The target is a putative endonuclease from Thorsellia anophelis.

Target sequence: MIIINDSTSNPITNTDWCLYMIEDRYESIYTGITNNLTKRFLAHQKGKGAKALRGKSPLRIVYVLTELTHKKAAQLEYKIKQLPRAQKLKIILGEFNPLELI

Starting antibody Fv, numbered sequentially along each chain: VH: EVQLVESGGGLVQPGGSLRLSCAASGFTFKFYIMHWVRQAPGKGLEWVAKIFNAVGTTYYADSVKGRFTISADTSKNTAYLQMNSLRAEDTAVYYCSRTEIKESLHGMAYWGQGTLVTVSS VL: DIQMTQSPSSLSASVGDRVTITCRASQDTPISVAWYQQKPGKAPKLLIYSTTNLQSGVPSRFSGSRSGTDFTLTISSLQPEDFATYYCQQELLWLPGTFGQGTKVEIK

Structure prediction before any mutation:
């Protein structure tokens, strides 16, 4: 997890998106995108985010990729959600660059 | 250019407190993971704490839990380590470092010069 | 916490030798490992990240690999400037960033 860049000198929304992965208490991996990870993760933790994560605390962020346009974030989310867990783990471990999927 | 500059080290008595600072420049501080790593004289590296600045999540080594607090002030591009209830075994050079997380997880590619903390009567 | 046990604690080798340093994780859980070089009086320098990836600016004689819970740093042909102490580190974001104990490499 972690929004990598929010340039204070150039508030351009075009690349403000990130892709993130959350592991729940059952060790399932949730993939999402957002342009405000701080608010989105807080919502997930409070049970006001994705239905798939409700009741599955504790939650932890296990992956973040930032500096994405909304379009690229959505493309990555779509591709990554289709991957088996083993391939998601390769991304999380840094063994595979997810940008190669798009 | 990425720079990390530690400050706040010094001599302190056992049981005392000290606050270390890590002033960062050359990158957007808010969205990086900052670490403190220490090295006692003649010993190896010991990871102490990290903070995910964007969400405020913190992690600590067992040896410092309950005594040390990592924090960050994004308006000042500065990470802090508040050290309380200091012990002789906390004597070390304290480094701050930054994890690179763009495109993949990278280790700690950027390190400060270190600041010496001596805990002695 | 996952403990990282390095071996050997020290070694002596000649210029041109192949040097191998091993770091074993205490749990059979997928992790990612970084390797660092540290010279006296200096901050550590990142060599390998994500188990096998060479950091920019690091000579290609350094490489990283994994077999199960054993992670290996290899220096294919030791050079005089490689005299240093080497550390492995578990680098997963949600876990403590535990270092191994270090391996001191001395040039004969």
């Amino acid at each position: 997890m972690i929004i990598i860049n929010d340039s204070t000198s150039n508030p351009i929304t075009n690349t403000d998106w990130c892709l993130y992965m959350i592991e729940d208490r059952y060790e399932s991996i949730y993939t999402g995108i957002t342009n405000n990870l701080t608010k989105r993760f807080l919502a997930h933790q409070k049970g006001k985010g994705a239905k798939a994560l409700r009741g599955k605390s504790p939650l932890r962020i296990v992956y973040v990729l930032t500096e994405l346009t909304h379009k690229k974030a959505a493309q990555l989310e779509y591709k990554i959600k289709q991957l088996p867990r083993a391939q998601k783990l390769k991304i999380i471990l840094g063994e595979f660059n997810p940008l190669e999927l798009i | 250019e990425v720079q990390l500059v530690e400050s706040g080290g010094g001599l302190v008595q056992p049981g005392g407190s000290l606050r270390l600072s890590c002033a960062a420049s050359g990158f957007t501080f808010k969205f990086y993971i900052m670490h403190w790593v220490r090295q006692a004289p003649g010993k190896g590296l010991e990871w102490v704490a990290k903070i995910f600045n964007a969400v405020g999540t913190t992690y600590y080594a067992d040896s410092v839990k309950g005594r040390f607090t990592i924090s960050a002030d994004t308006s000042k591009n500065t990470a802090y380590l508040q050290m309380n209830s200091l012990r002789a075994e906390d004597t070390a050079v304290y480094y701050c470092s930054r994890t690179e997380i763009k495109e993949s997880l990278h280790g700690m590619a950027y390190w400060g010069q270190g600041t010496l903390v001596t805990v002695s009567s | 916490d996952i403990q990282m046990t390095q071996s050997p604690s020290s070694l002596s080798a000649s210029v041109g030798d192949r040097v191998t340093i091993t770091c074993r994780a205490s749990q059979d859980t997928p992790i990612s490992v970084a390797w660092y070089q540290q010279k006296p009086g200096k901050a550590p320098k990142l060599l390998i990240y994500s188990t096998t990836n060479l950091q920019s600016g690091v000579p290609s004689r350094f490489s990283g690999s994994r077999s199960g819970t054993d992670f290996t740093l290899t220096i294919s042909s030791l050079q005089p400037e490689d005299f240093a102490t080497y550390y492995c580190q578990q680098e997963l974001l949600w876990l403590p960033g535990t270092f191994g104990q270090g391996t001191k490499v001395e040039i004969k």

All structures and outcomes here are computed predictions, and none has been checked by experiment.

## Step 1: Two polar side chains

Problem: Light-chain S32 packs against target L93 and hydrogen-bonds to its backbone, while light-chain N53 grazes target G94. What does S32V+N53A do?

Solution: The pair is predicted to destabilize the complex and is dropped. No reliable binding pose emerges. Losing the serine's hydrogen bond may matter, but the two substitutions cannot be separated.

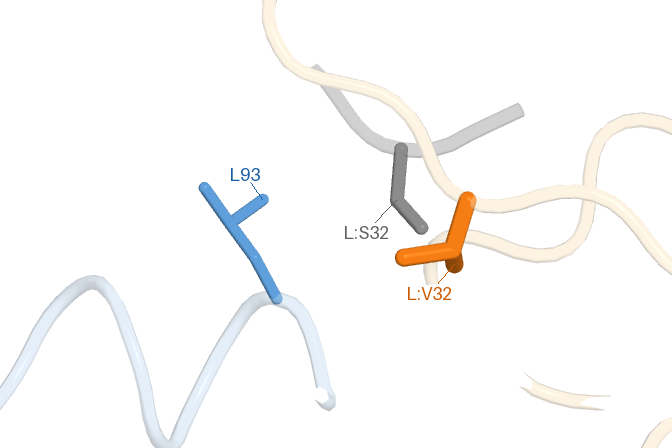
Light-chain S32V beside target L93, with the old side chain gray, the new one orange and the target blue. In every panel, a dashed line is a polar contact in that particular model; the text follows the consensus of the predictions, so the two can differ.

## Step 2: Changing charges

Problem: Heavy-chain K30 forms a salt bridge with target D6, and light-chain P30 brushes target L93. How does heavy-chain K30Y + light-chain P30D fare?

Solution: The modelled interaction gets much weaker, and the antibody's placement becomes uncertain. Removing a salt bridge and putting a charge near a leucine could both contribute.

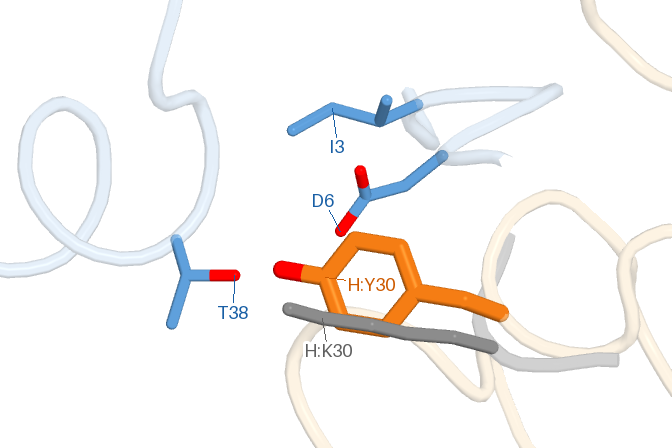
Heavy-chain K30Y overlaid on the earlier pose, with target I3, D6 and T38.

## Step 3: An extra methyl group

Problem: Light-chain S50 rests against G94 in a target loop. What follows from S50T?

Solution: The substitution is predicted to be damaging. Threonine still touches target G94, so the contacts do not explain the loss.

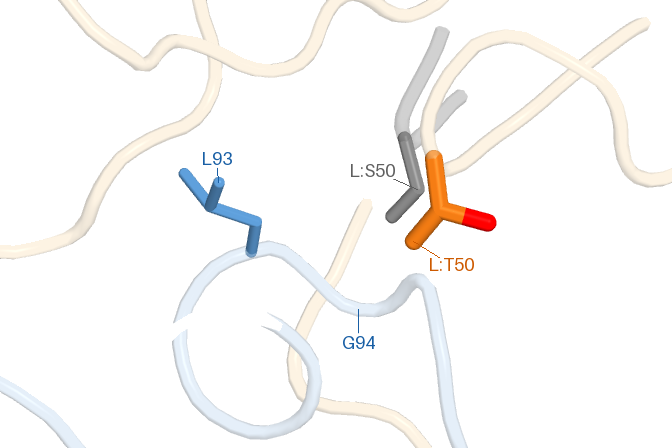
Light-chain S50T with target L93 and G94.

## Step 4: Histidine in CDR-H3

Problem: Heavy-chain L105 has no consistent target contact. Does L105H make a difference?

Solution: It is predicted to be tolerated, with essentially no change, so the starting design remains the current lead. Histidine finds no regular partner either, which may explain the indifference.

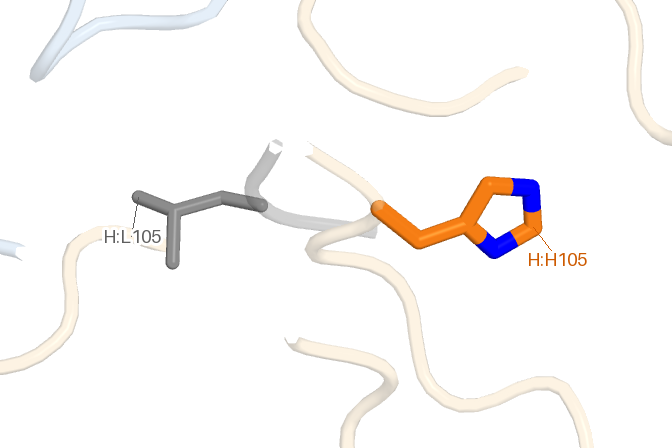
Heavy-chain L105H, with the earlier binder overlaid on the new pose.

## Step 5: A hydroxyl and a methyl

Problem: Heavy-chain F31 makes no lasting contact, while light-chain S50 touches target G94. What should we expect of heavy-chain F31Y + light-chain S50T?

Solution: Strong destabilization is predicted, with no dependable pose. S50T is already unfavorable alone, so the tyrosine's share is unclear.

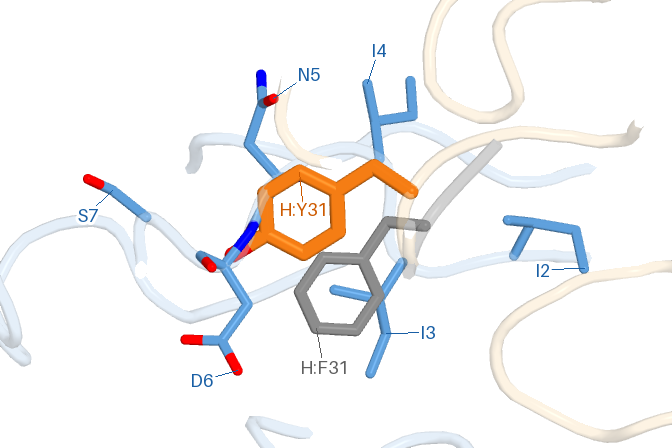
Heavy-chain F31Y overlaid on the earlier pose, with target I2 through S7.

## Step 6: A larger side chain in CDR-H2

Problem: Heavy-chain A54 hydrogen-bonds through its backbone to T38 in a target helix. What happens with A54L?

Solution: The modelled interaction gets stronger, and this variant becomes the current lead. Leucine keeps the hydrogen bond and adds packing against target L37. The pose also shifts, bringing heavy-chain F31 against target E67, so the gain may reflect both local hydrophobic contact and repositioning.

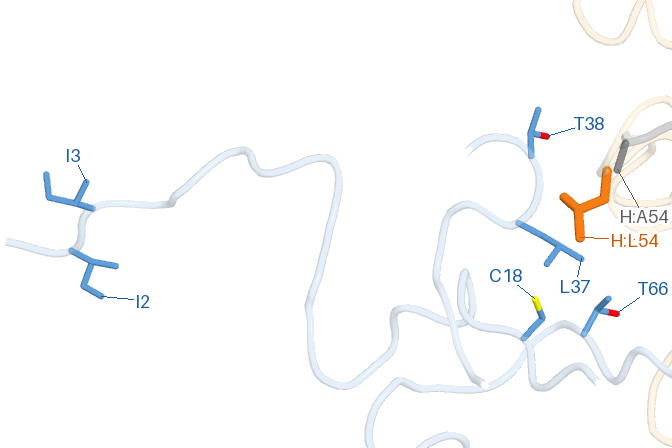
Heavy-chain A54L with target residues including C18, L37 and T38.

## Step 7: Two phenylalanines

Problem: Heavy-chain F31 now lies against target D16, T66 and E67, and heavy-chain F52 against target L37 and V64. How does the complex respond to F31Y+F52P?

Solution: The pair is predicted to be severely damaging, and no trustworthy pose results. Proline removes an aromatic ring from a hydrophobic patch and constrains the backbone, a plausible cause that this pair cannot isolate.

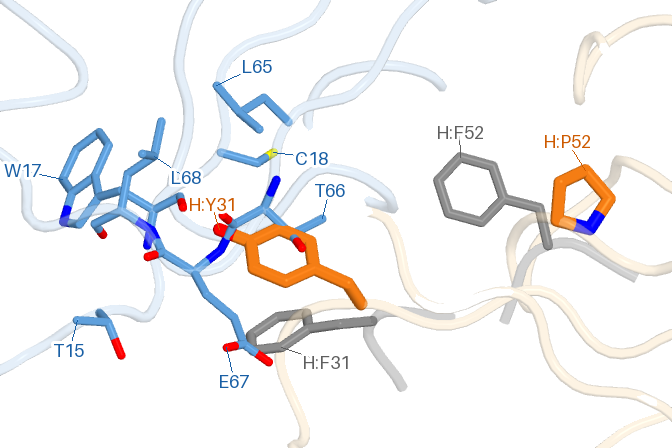
Heavy-chain F31Y+F52P overlaid on the earlier pose, with target residues including W17, T66 and E67.

## Step 8: Valine to serine

Problem: Heavy-chain V55 nestles against target L37 and I61. What does V55S bring?

Solution: It is predicted to destabilize the complex greatly. The new contacts cannot be assigned with confidence, but serine is probably too small and polar for these hydrophobic neighbors.

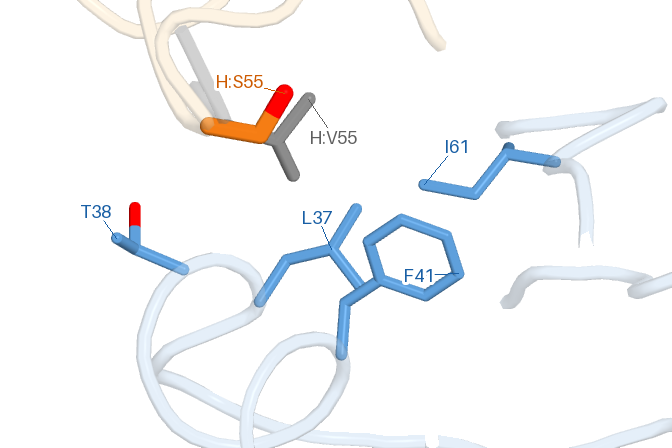
Heavy-chain V55S overlaid on the earlier pose, with target L37, T38, F41 and I61.

## Step 9: Serine in CDR-L3

Problem: Light-chain L93 covers I61 and Y63 on a target strand. What is the effect of light-chain L93S?

Solution: The modelled interaction weakens. Serine holds no consistent contact, and packing also disappears between heavy-chain F52 and target L37, heavy-chain E103 and target L99, and light-chain S32 and target L93. The binder's leucine may help seat both chains.

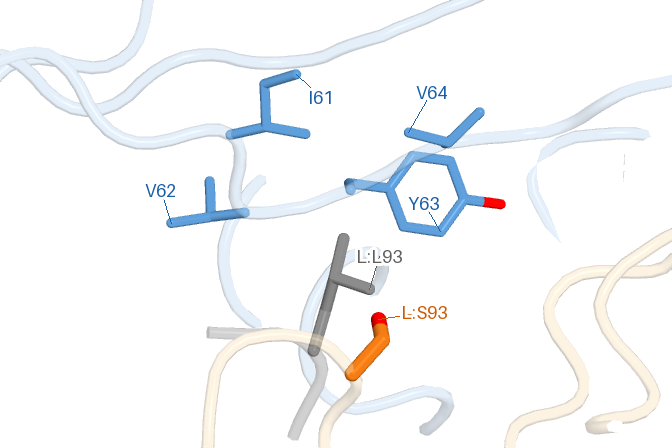
Light-chain L93S with target I61 through V64.

## Step 10: Valine to threonine

Problem: Heavy-chain V55 still contacts target L37 and I61. Where does the similarly shaped V55T take us?

Solution: The complex is predicted to be less stable. Threonine keeps target L37 but loses I61. The penalty is smaller than serine's, suggesting that branched shape helps and nonpolar character matters too.

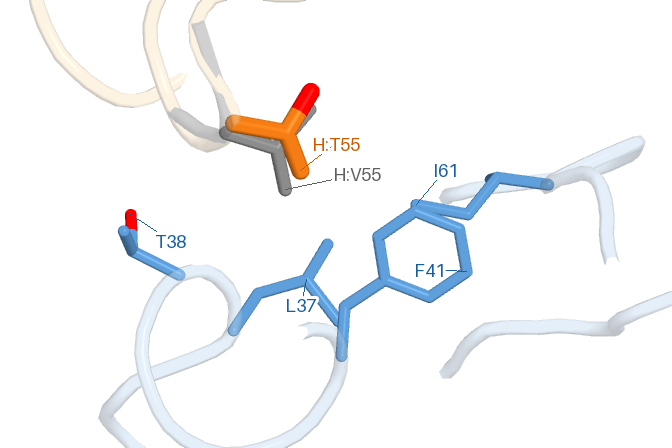
Heavy-chain V55T with target L37, T38, F41 and I61.

## Step 11: Branching near the backbone

Problem: Light-chain S50 meets target G94, and light-chain L93 meets target I61 and Y63. What comes of S50T+L93V?

Solution: The modelled interaction becomes far weaker. Threonine retains its contact, but valine has no steady partner, perhaps because it is shorter than leucine. Heavy-chain I101 gains packing with target T66, while heavy-chain F52 loses it with target L37 and light-chain S32 with target L93. Both substitutions may contribute.

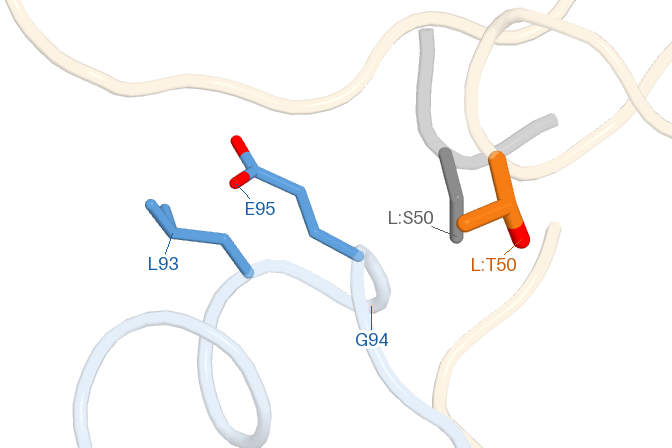
Light-chain S50T with target L93, G94 and E95.

## Step 12: Lysine in CDR-L1

Problem: Light-chain T29 has no regular partner on the target. Does T29K matter?

Solution: It is predicted to be advantageous and joins heavy-chain A54L in the current lead. Lysine makes no persistent contact either, and heavy-chain E103 loses its packing against target L99. The contacts leave this gain unexplained.

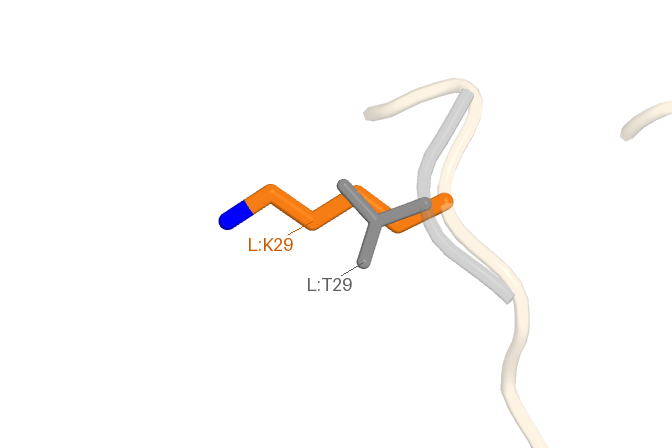
Close-up of light-chain T29K.

## Step 13: Two glutamines

Problem: Light-chain S32 touches target L93 and hydrogen-bonds to its backbone, while light-chain L93 sits against target I61. How does light-chain S32Q+L93Q perform?

Solution: A large loss of stability is predicted, and the pose is unresolved. Glutamine may be too long for the first site or too polar for the second.

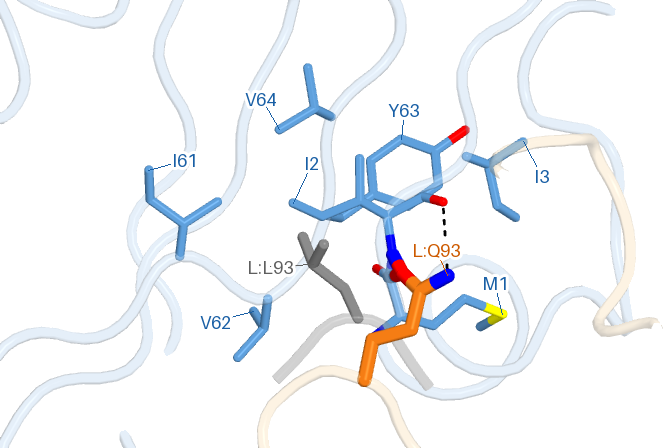
Light-chain L93Q with target M1 through I3 and I61 through V64.

## Step 14: One smaller, one larger

Problem: Heavy-chain T28 only skims target E67, as light-chain L92 does target L93. What about heavy-chain T28S + light-chain L92Y?

Solution: The combination is predicted to be highly damaging. Serine has no stable contact. Tyrosine packs against target I92 and L93, but light-chain L93 loses target I61 and light-chain W94 loses target I92. The ring may displace its neighbors, although its effect is not isolated.

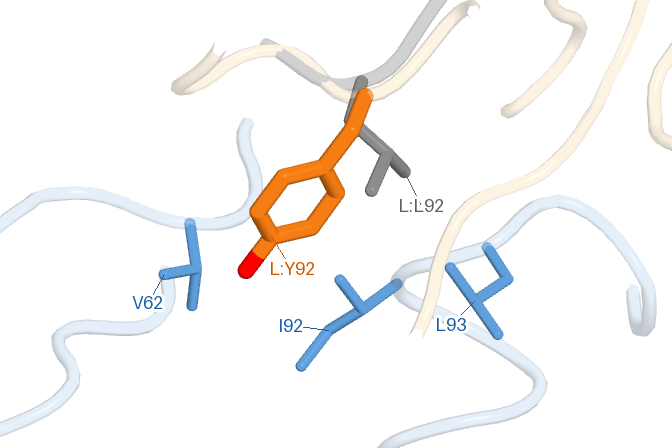
Light-chain L92Y with target V62, I92 and L93.

## Step 15: Tyrosine with alanine

Problem: Heavy-chain F31 contacts target T66 and E67. Heavy-chain L54 touches target L37 and hydrogen-bonds through its backbone to target T38. What does F31Y+L54A do?

Solution: The pair is predicted to stabilize the complex and is carried into the current lead. Tyrosine packs against target L37 and hydrogen-bonds to its backbone, while alanine preserves both of leucine's contacts.

Heavy-chain F29 gains packing with target E67 and heavy-chain I101 with target V64, and heavy-chain K30 hydrogen-bonds to the backbone of target N35. Heavy-chain V55 loses packing with target L37, as does light-chain S32 with target L93. Alanine may leave room for tyrosine, but neither earns the credit alone.

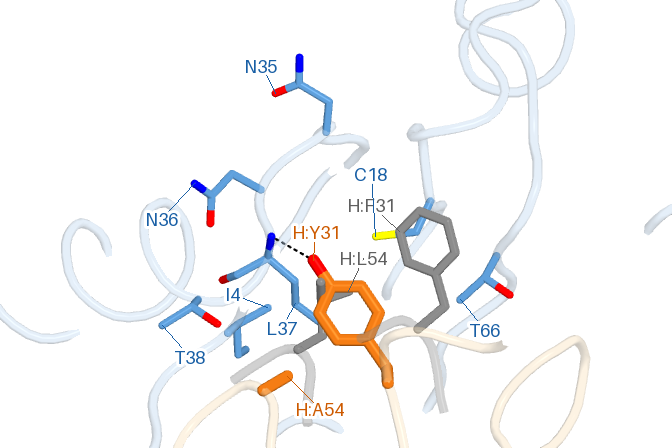
Heavy-chain F31Y+L54A with target residues including N35, L37, T38 and T66.

## Step 16: Aspartate and leucine

Problem: Heavy-chain I101 lies against target V64, and its backbone hydrogen-bonds to target T66. Light-chain S50 touches target G94. What results from heavy-chain I101D + light-chain S50L?

Solution: The modelled interaction weakens sharply, so the current lead stands. Neither new residue holds a contact, the pose shifts, and heavy-chain F29, K30 and Y31 lose, respectively, their packing with target E67 and hydrogen bonds to target N35 and L37. Charge beside a valine and extra bulk beside a glycine are both plausible causes.

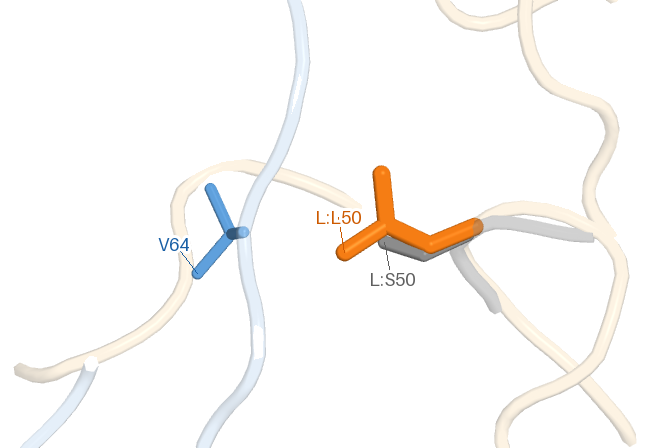
Light-chain S50L with target V64, the earlier binder overlaid on the new pose.

## What the predictions favor

The best design comes from step 15 and is predicted to form a much more stable complex than the start. It carries heavy-chain F31Y and light-chain T29K, with heavy-chain position 54 back at alanine.

Final sequence: VH: EVQLVESGGGLVQPGGSLRLSCAASGFTFKYYIMHWVRQAPGKGLEWVAKIFNAVGTTYYADSVKGRFTISADTSKNTAYLQMNSLRAEDTAVYYCSRTEIKESLHGMAYWGQGTLVTVSS VL: DIQMTQSPSSLSASVGDRVTITCRASQDKPISVAWYQQKPGKAPKLLIYSTTNLQSGVPSRFSGSRSGTDFTLTISSLQPEDFATYYCQQELLWLPGTFGQGTKVEIK

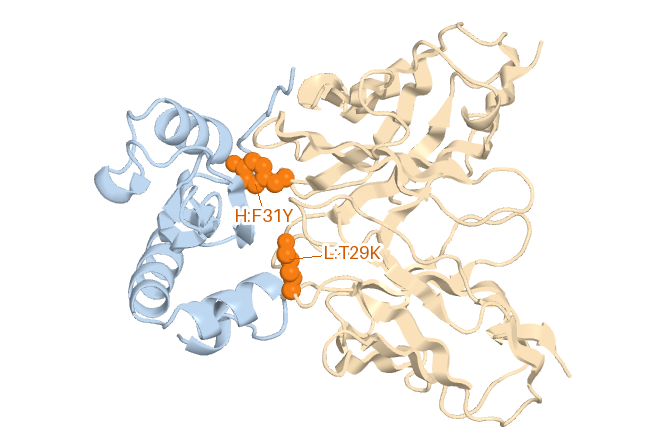
The whole final complex, with the target pale blue, the binder pale orange and side chains that differ from the start as orange spheres.

The confidently modelled interface favors nonpolar side chains over the target's hydrophobic helix and strand residues. Heavy-chain F52 covers target L37, I61 and V64, and heavy-chain V55 meets target F41. Heavy-chain I101 and L105 lie along the target's V62 to V64 strand, although position 105 tolerates histidine in the starting design. Light-chain W94 spans target R60, V62 and I92, while light-chain L92 and heavy-chain H106 meet target L93.

Hydrogen bonds complement this packing. Heavy-chain K30 and Y31 and light-chain S32 reach the target's backbone, and the backbone of heavy-chain I101 to E103 engages target T66 and Y63.

The predictions favor heavy-chain Y31 together with A54, nonpolar valine at heavy-chain 55, small serines at light-chain 32 and 50, and, for unclear reasons, lysine at light-chain 29. They also favor keeping light-chain L93, even though it is not among the final contacts. They disfavor polar replacements at heavy-chain 55 and light-chain 93, and added bulk at light-chain 50. On evidence from paired substitutions only, they also argue against heavy-chain F52P and I101D and light-chain L92Y.